Editing a minibinder against SUMO1

The target is small ubiquitin-related modifier 1 (SUMO1): MSDQEAKPSAEDLGDKKEGEYIKLKVIGQDSSEIHFKVKMTTHLKKLKESYCQRQGVPMNSLRFLFEGQRITDNHTPKELGMEEEDVIEVYQEQTGGHSTV

The starting binder has 93 residues: SLSPAERERIMKEIIYPLLAKLKGKSAAERVQLIRRQIKGMSARQLRDFFTVGLMVLMEGDDEKMKKLGISDDEWNDMVDAFFEVLEEERRRQ

Predicted complex (target, then binder):
């Protein structure tokens, strides 16, 4: 039952030039899987907004988790140690814009 | 929500022609072209425009972008221009 260990920084080694892109899997509560191509250094706000636009919901109605942690708008894939094909899980936001994290 | 047919129509009739116009432009020119494209759109039209536009740009259909002659770096600059206009529109709402 145990696993395993996180590898939060393996893919950001500098053998690639700037402008590295990865594909991330965003999994909704309906088990749908949408792939996003993002630059390692760009804010994940763009991914979150694009997903919310696709779903037809306000930006603040969903929370996005990577490895159990909430993704803020200013997080980048590089900062979070994301790698190719990493998974982002999406849930309904329970506080409806009441929180200010 | 958008049907698949409506999504495809917006993509072919609005988004792809717009991306072709954005090719080779400066950041300021891209923002102005997007502003002109959305001028006069209803709230529903704006939602549909940004939904389809960001879907095309963010989901990364590499083959389609290559056919349009848009490099990864230019595509990312177009993403930035779309988001700049989207944020601008949200501040006005």
């Amino acid at each position: 039952m145990s696993d395993q260990e996180a590898k939060p920084s393996a893919e950001d080694l500098g053998d690639k030039k700037e402008g590295e892109y990865i594909k991330l899997k965003v999994i909704g509560q309906d088990s749908s899987e949408i792939h996003f191509k993002v630059k390692m250094t760009t804010h994940l706000k763009k991914l979150k907004e694009s997903y919310c636009q696709r779903q037809g919901v306000p930006m603040n109605s969903l929370r996005f988790l990577f490895e159990g942690q909430r993704i803020t708008d200013n997080h980048t894939p590089k900062e979070l140690g994301m790698e190719e094909e990493d998974v982002i899980e999406v849930y309904q936001e329970q506080t409806g814009g009441h929180s200010t994290v | 929500s958008l049907s698949p047919a409506e999504r495809e129509r917006i993509m072919k009739e609005i988004i792809y022609p717009l991306l072709a116009k954005l090719k080779g432009k400066s950041a300021a020119e891209r923002v102005q072209l997007i502003r002109r494209q959305i001028k006069g759109m209803s709230a529903r039209q704006l939602r549909d425009f940004f939904t389809v536009g960001l879907m095309v740009l963010m989901e990364g259909d590499d083959e389609k972008m290559k056919k349009l002659g848009i490099s990864d770096d230019e595509w990312n600059d177009m993403v930035d221009a779309f988001f700049e206009v989207l944020e601008e529109e949200r501040r006005r709402q």

The site spans target strands carrying Y21, I34, F36 and K37 and a target helix carrying K46, E49, S50, Q53 and R54, so hydrophobic surface lies among mostly positive charges. The binder meets it with helices 3 and 5.

All structures and outcomes here are computational estimates, with nothing measured. Each round edits the parent, the best design so far, and is compared with it.

Q: In round 1, how does D73E+F83A fare?

A: It ranks far worse. In the parent's helix 5, D73 grazes target Y21, while F83 rests against target K46 and E49. The variant has no reliable pose. Alanine removes a ring that can cover the carbon stems of charged side chains, a plausible cost, though the edits are not separated.

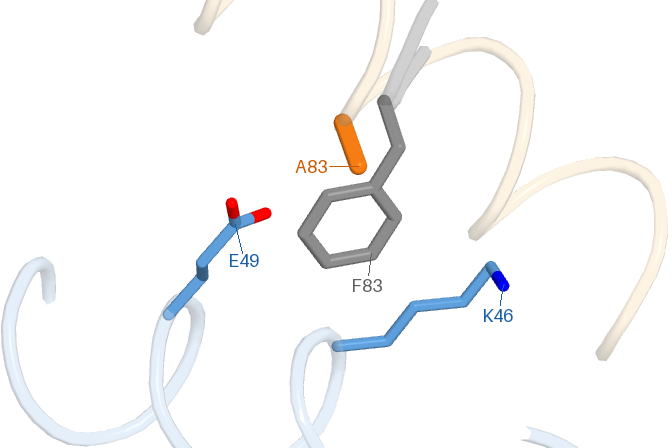
F83A beside target K46 and E49, with the old side chain gray, the new one orange and target residues blue. Here and below, any dashes link polar atoms that lie close in one sampled model; some don't hold up in repeat predictions, and the text doesn't count them.

Q: What does L54I+F83I do in round 2?

A: Computed binding goes down sharply. Binder L54, in helix 3, lies against target S50 in the parent. Isoleucine keeps this position and 83 hydrophobic, yet the variant cannot be placed with confidence. Shape may matter, since isoleucine branches near the backbone and suits helices less well than leucine.

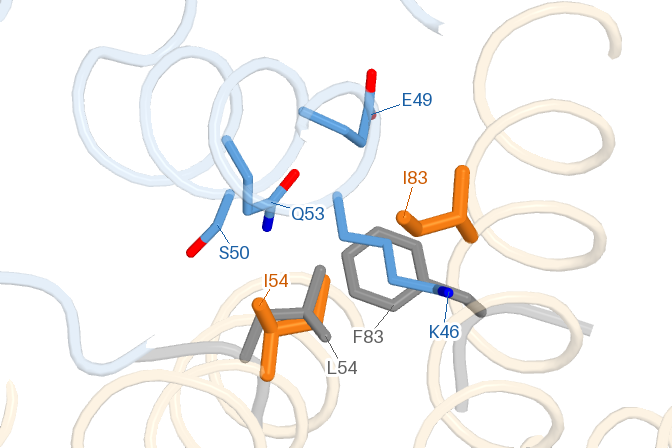
F83I and L54I with target K46, E49, S50 and Q53.

Q: Where does F83D alone rank in round 3?

A: Far lower, with no dependable pose. Aspartate might attract target K46, but it gives up the ring's packing and could repel target E49. This single edit shows that binder position 83 matters to the prediction.

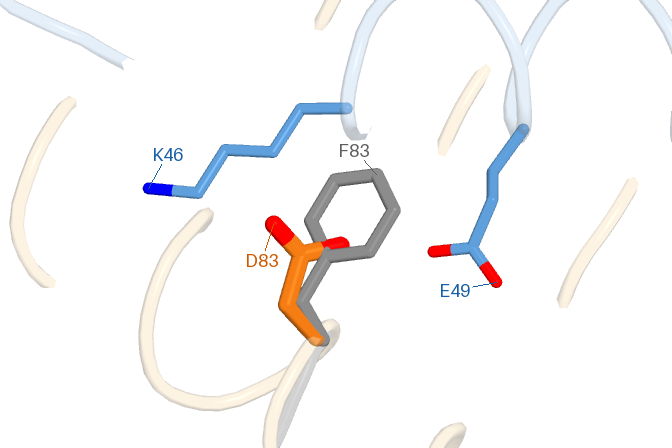
F83D laid onto the parent's pose, near target K46 and E49.

Q: Round 4 tries D62P+F83W. What follows?

A: It ranks worse, and its placement is uncertain. Proline removes the charge that pairs binder D62 with target K37 and may distort helix 4. Tryptophan keeps an aromatic ring at 83, which could explain a smaller drop than with alanine, isoleucine or aspartate.

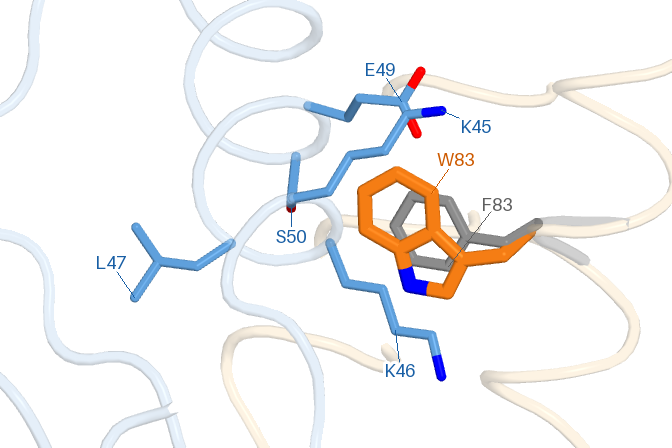
F83W laid onto the parent's pose, among target K45, K46, L47, E49 and S50.

Q: How does R90K compare in round 5?

A: It ranks better. Binder R90, in helix 5, forms a salt bridge with target E49, whereas the shorter lysine keeps the charge but only brushes E49 in this model. The contacts do not explain the gain. R90K is carried forward.

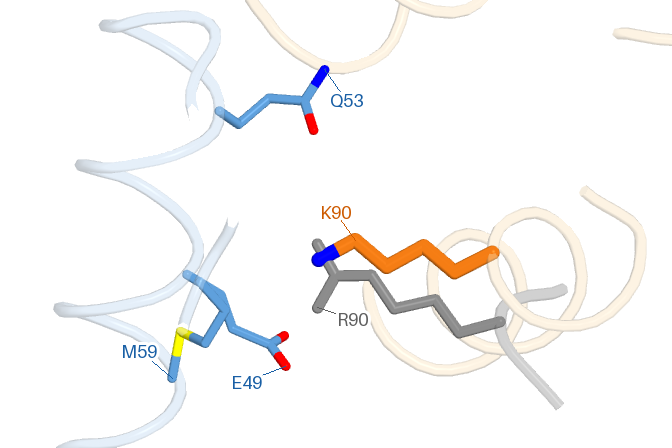
R90K with target E49, Q53 and M59.

Q: What comes of M58L+E59S+E87N in round 6?

A: It is strongly disfavored by the calculation. The parent's M58, in helix 3, nestles among target F36, K46, L47 and S50, with a hydrogen bond between its backbone and that of target K37. Binder E59 pairs with target R54, and binder E87 sits near the like charge of target E49. No clear pose emerges, but altered packing or the lost bridge may outweigh any relief of repulsion.

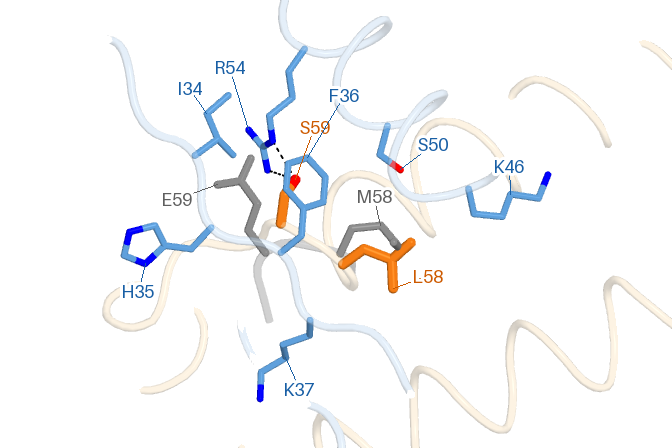
M58L and E59S with target residues including F36, K37, K46, S50 and R54.

Q: And L54A+M58L+L86A in round 7?

A: It ranks far lower, without a settled pose. Binder L54 lightly contacts target S50 and Q53, and binder L86, in helix 5, skims target E49 and Q53. Alanine trims both, while branched leucine may fit poorly where flexible M58 lies. M58L is never tested alone, so its share is uncertain.

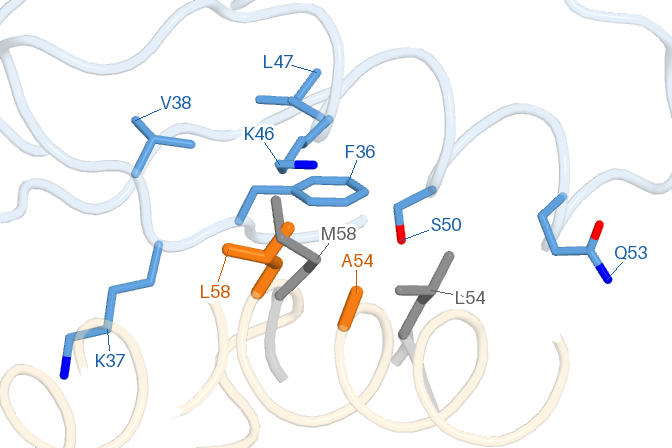
M58L and L54A with target residues including F36, K46, L47, S50 and Q53.

Q: Round 8 brings N76F+D80R+L86A. How does it rank?

A: Far worse, with no trustworthy placement. In the parent's helix 5, N76 lies loosely by target Y21, K39 and T42, and D80 forms a salt bridge with target K46. Arginine would set positive against positive, a likely penalty, though the bulk at 76 and the shortened 86 may contribute.

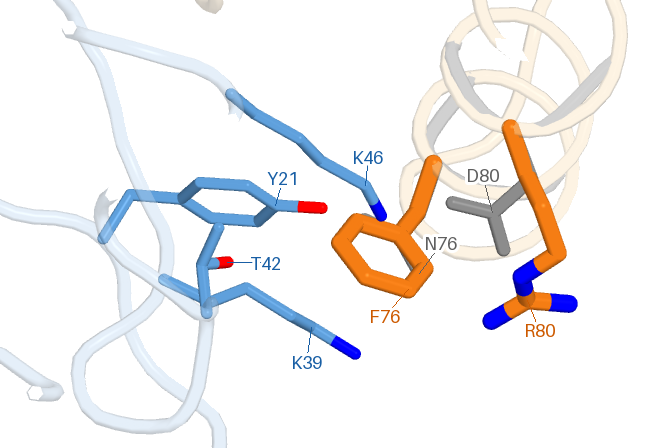
N76F and D80R laid onto the parent's pose, near target Y21, K39, T42 and K46.

Q: What is the effect of L54D+E59H+D72N in round 9?

A: Computed binding falls steeply, and the pose is unresolved. Aspartate puts a charge near target S50 and Q53, histidine removes the acid that pairs with target R54, and asparagine neutralizes binder D72, which lies against target Y21. Any of these could be responsible.

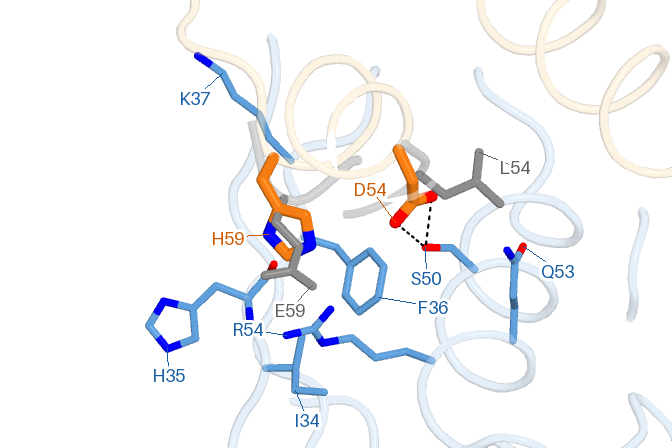
E59H and L54D with target residues including I34, F36, S50, Q53 and R54.

Q: How does A20R fare in round 10?

A: It ranks lower. Binder position 20 is in helix 1, where neither alanine nor arginine makes lasting contact with the target, so the contacts offer no explanation.

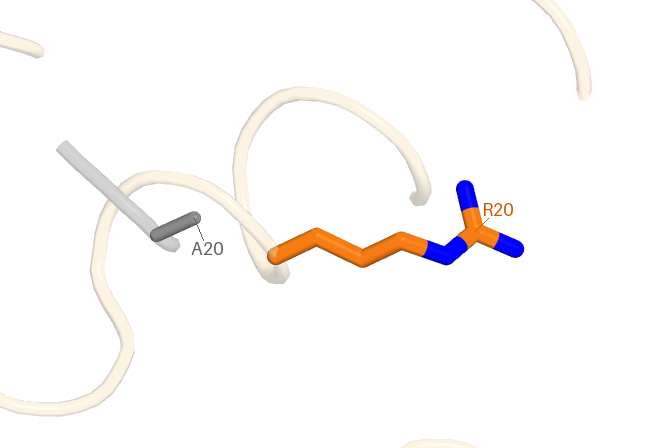
A20R, with no target residue close enough to draw.

Q: Round 11 tries P4E+T51V+W75R. What happens?

A: Computed binding goes up. In helix 3, T51 hydrogen-bonds to target Q53, whereas the similarly sized, nonpolar valine rests against target Q53 and R54. Binder E59 also gains packing against R54. In helix 5, arginine gives up W75's packing with target Y21 and K37 and brings a like charge near K37, which looks unhelpful. Position 4, in helix 1, stays off the interface. Closer packing around R54 may drive the gain, but no edit is isolated. All three are carried forward.

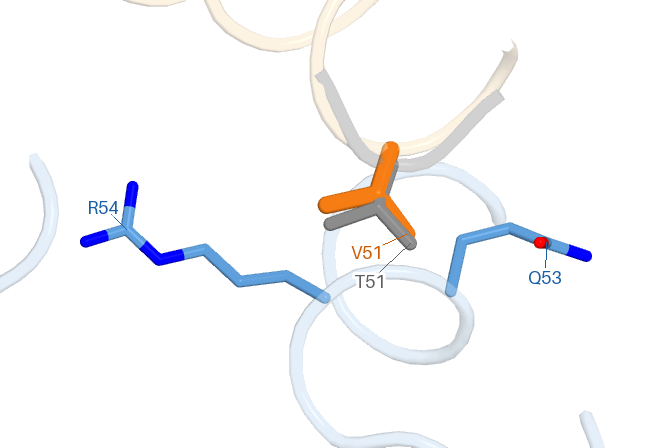
T51V beside target Q53 and R54.

Q: What does N76D do in round 12?

A: It is disfavored by the calculation. In this parent N76 sits against target Y21 and K39, and aspartate trades those contacts for a salt bridge with target K46. The packing is apparently worth more here than the new charge pair.

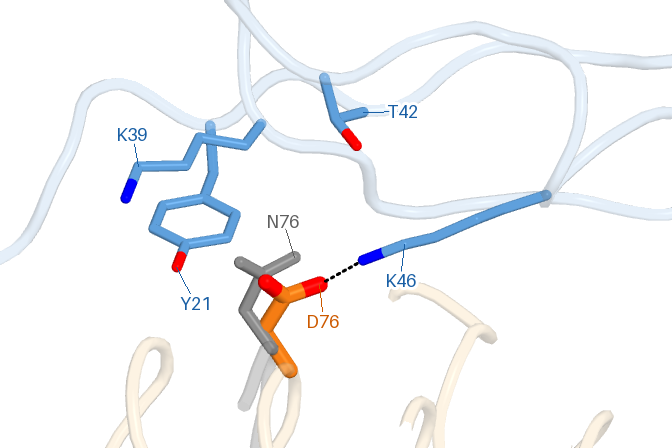
N76D with target Y21, K39, T42 and K46.

Q: Where does E59R rank in round 13?

A: Far lower. Binder E59 lies against target I34, F36 and R54 and pairs with R54's charge, while arginine only grazes target H35, F36 and K37. Binder D62 also loses a salt bridge to target K23. New packing of binder M55 on target F36 and binder M58 on target L47 does not compensate. Repulsion from R54 is a likely cause.

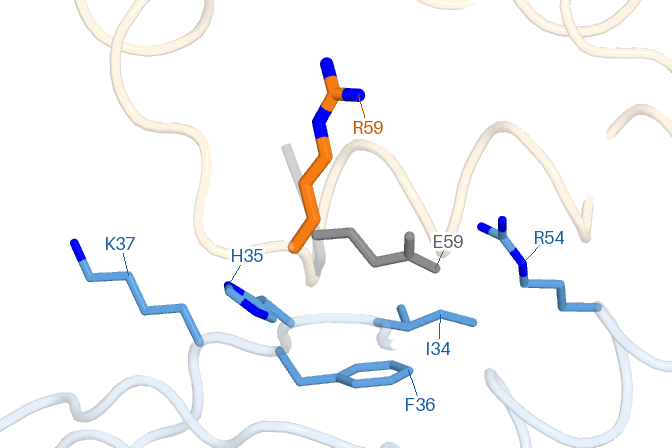
E59R with target I34, H35, F36, K37 and R54.

Q: How does K39E+V51T compare in round 14?

A: It ranks about the same, and the parent stays. Binder position 39 is in a loop and makes no persistent target contact either way. Threonine at 51 exchanges valine's packing for the hydrogen bond to target Q53, and binder R47 gains a backbone hydrogen bond to Q53. Either residue seems acceptable at 51, which cautions against crediting valine for round 11.

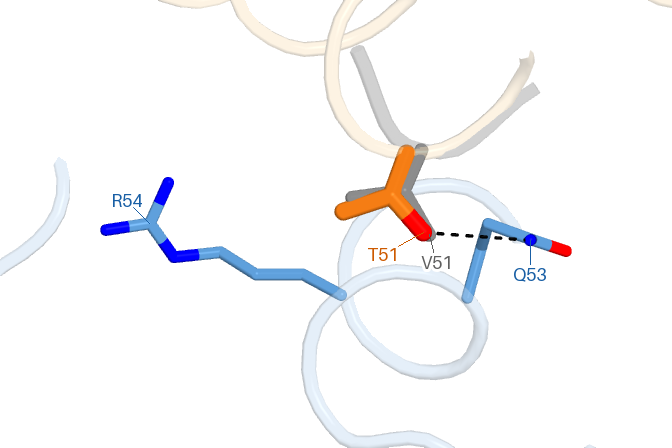
V51T beside target Q53 and R54.

Q: What comes of M55K+K90R in round 15?

A: It ranks far worse and lacks a credible pose. Binder M55, in helix 3, brushes target R54, and binder K90 now forms a salt bridge with target E49. Arginine at 90 allowed a defined interface in the starting design, so repulsion between the new lysine and R54 is a reasonable suspect, although undoing round 5 may also cost something.

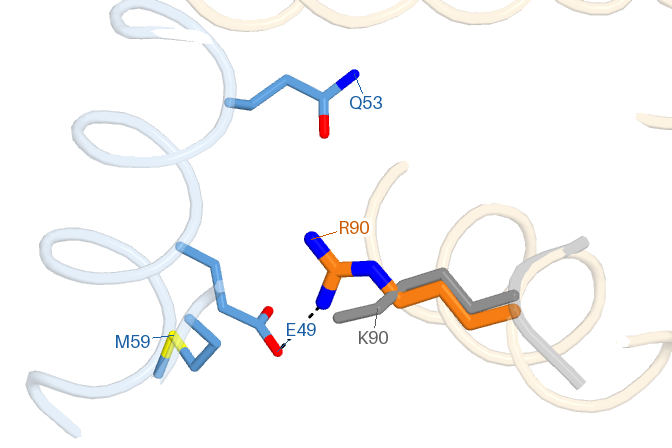
K90R with target E49, Q53 and M59.

Q: Round 16 tries M41F+V79E. How does it fare?

A: It is favored by the calculation. Binder V79, in helix 5, hardly reaches target K46, while glutamate lies along it and forms a salt bridge. Binder N76 gains a hydrogen bond to K46, and binder D73 a backbone hydrogen bond to target Y21. Binder loop position 41 stays off the interface. The contacts point to V79E, but M41F may contribute. Both are kept.

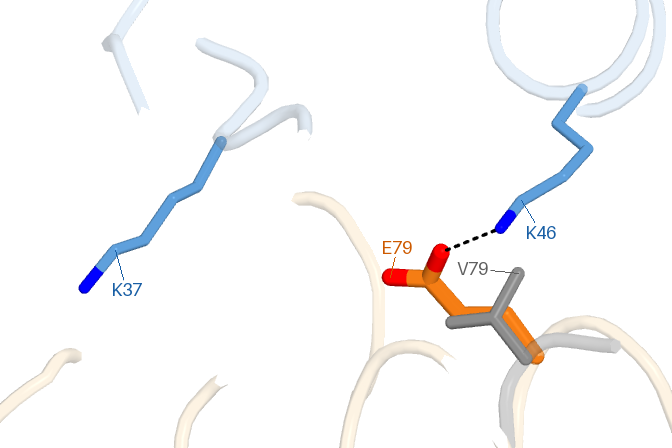
V79E with target K37 and K46.

The best design carries P4E+M41F+T51V+W75R+V79E+R90K, ranks far better than the start and has a confidently predicted interface: SLSEAERERIMKEIIYPLLAKLKGKSAAERVQLIRRQIKGFSARQLRDFFVVGLMVLMEGDDEKMKKLGISDDERNDMEDAFFEVLEEEKRRQ

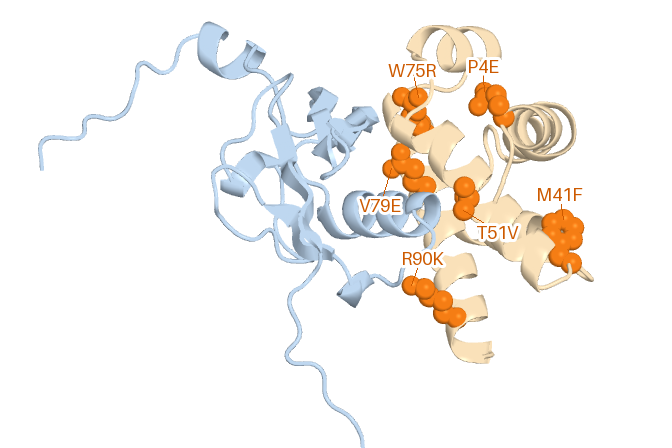
The whole final complex, target pale blue and binder pale orange, with side chains that differ from the start as orange spheres.

The predictions favor a binder that combines hydrophobic packing with acids facing SUMO1's basic residues. Single edits most clearly support glutamate at 59, against target R54, and phenylalanine at 83, over target K46 and E49. Methionine at 58 fits between the target's strand and helix, flanked by leucine at 54, though the evidence for both comes from combined edits. Valine or threonine serves at 51.

The favored design also sets E79 and D80 against target K46, D62 and D72 against target K37, and D72, D73 and N76 around target Y21. Opposite target E49, lysine at 90 ranks above arginine.

The predictions argue against positive charge at binder position 59, and more tentatively at 55 and 80, and against losing the ring at 83. They also discourage giving up packing merely to add a salt bridge: at 76, neutral asparagine ranks above aspartate.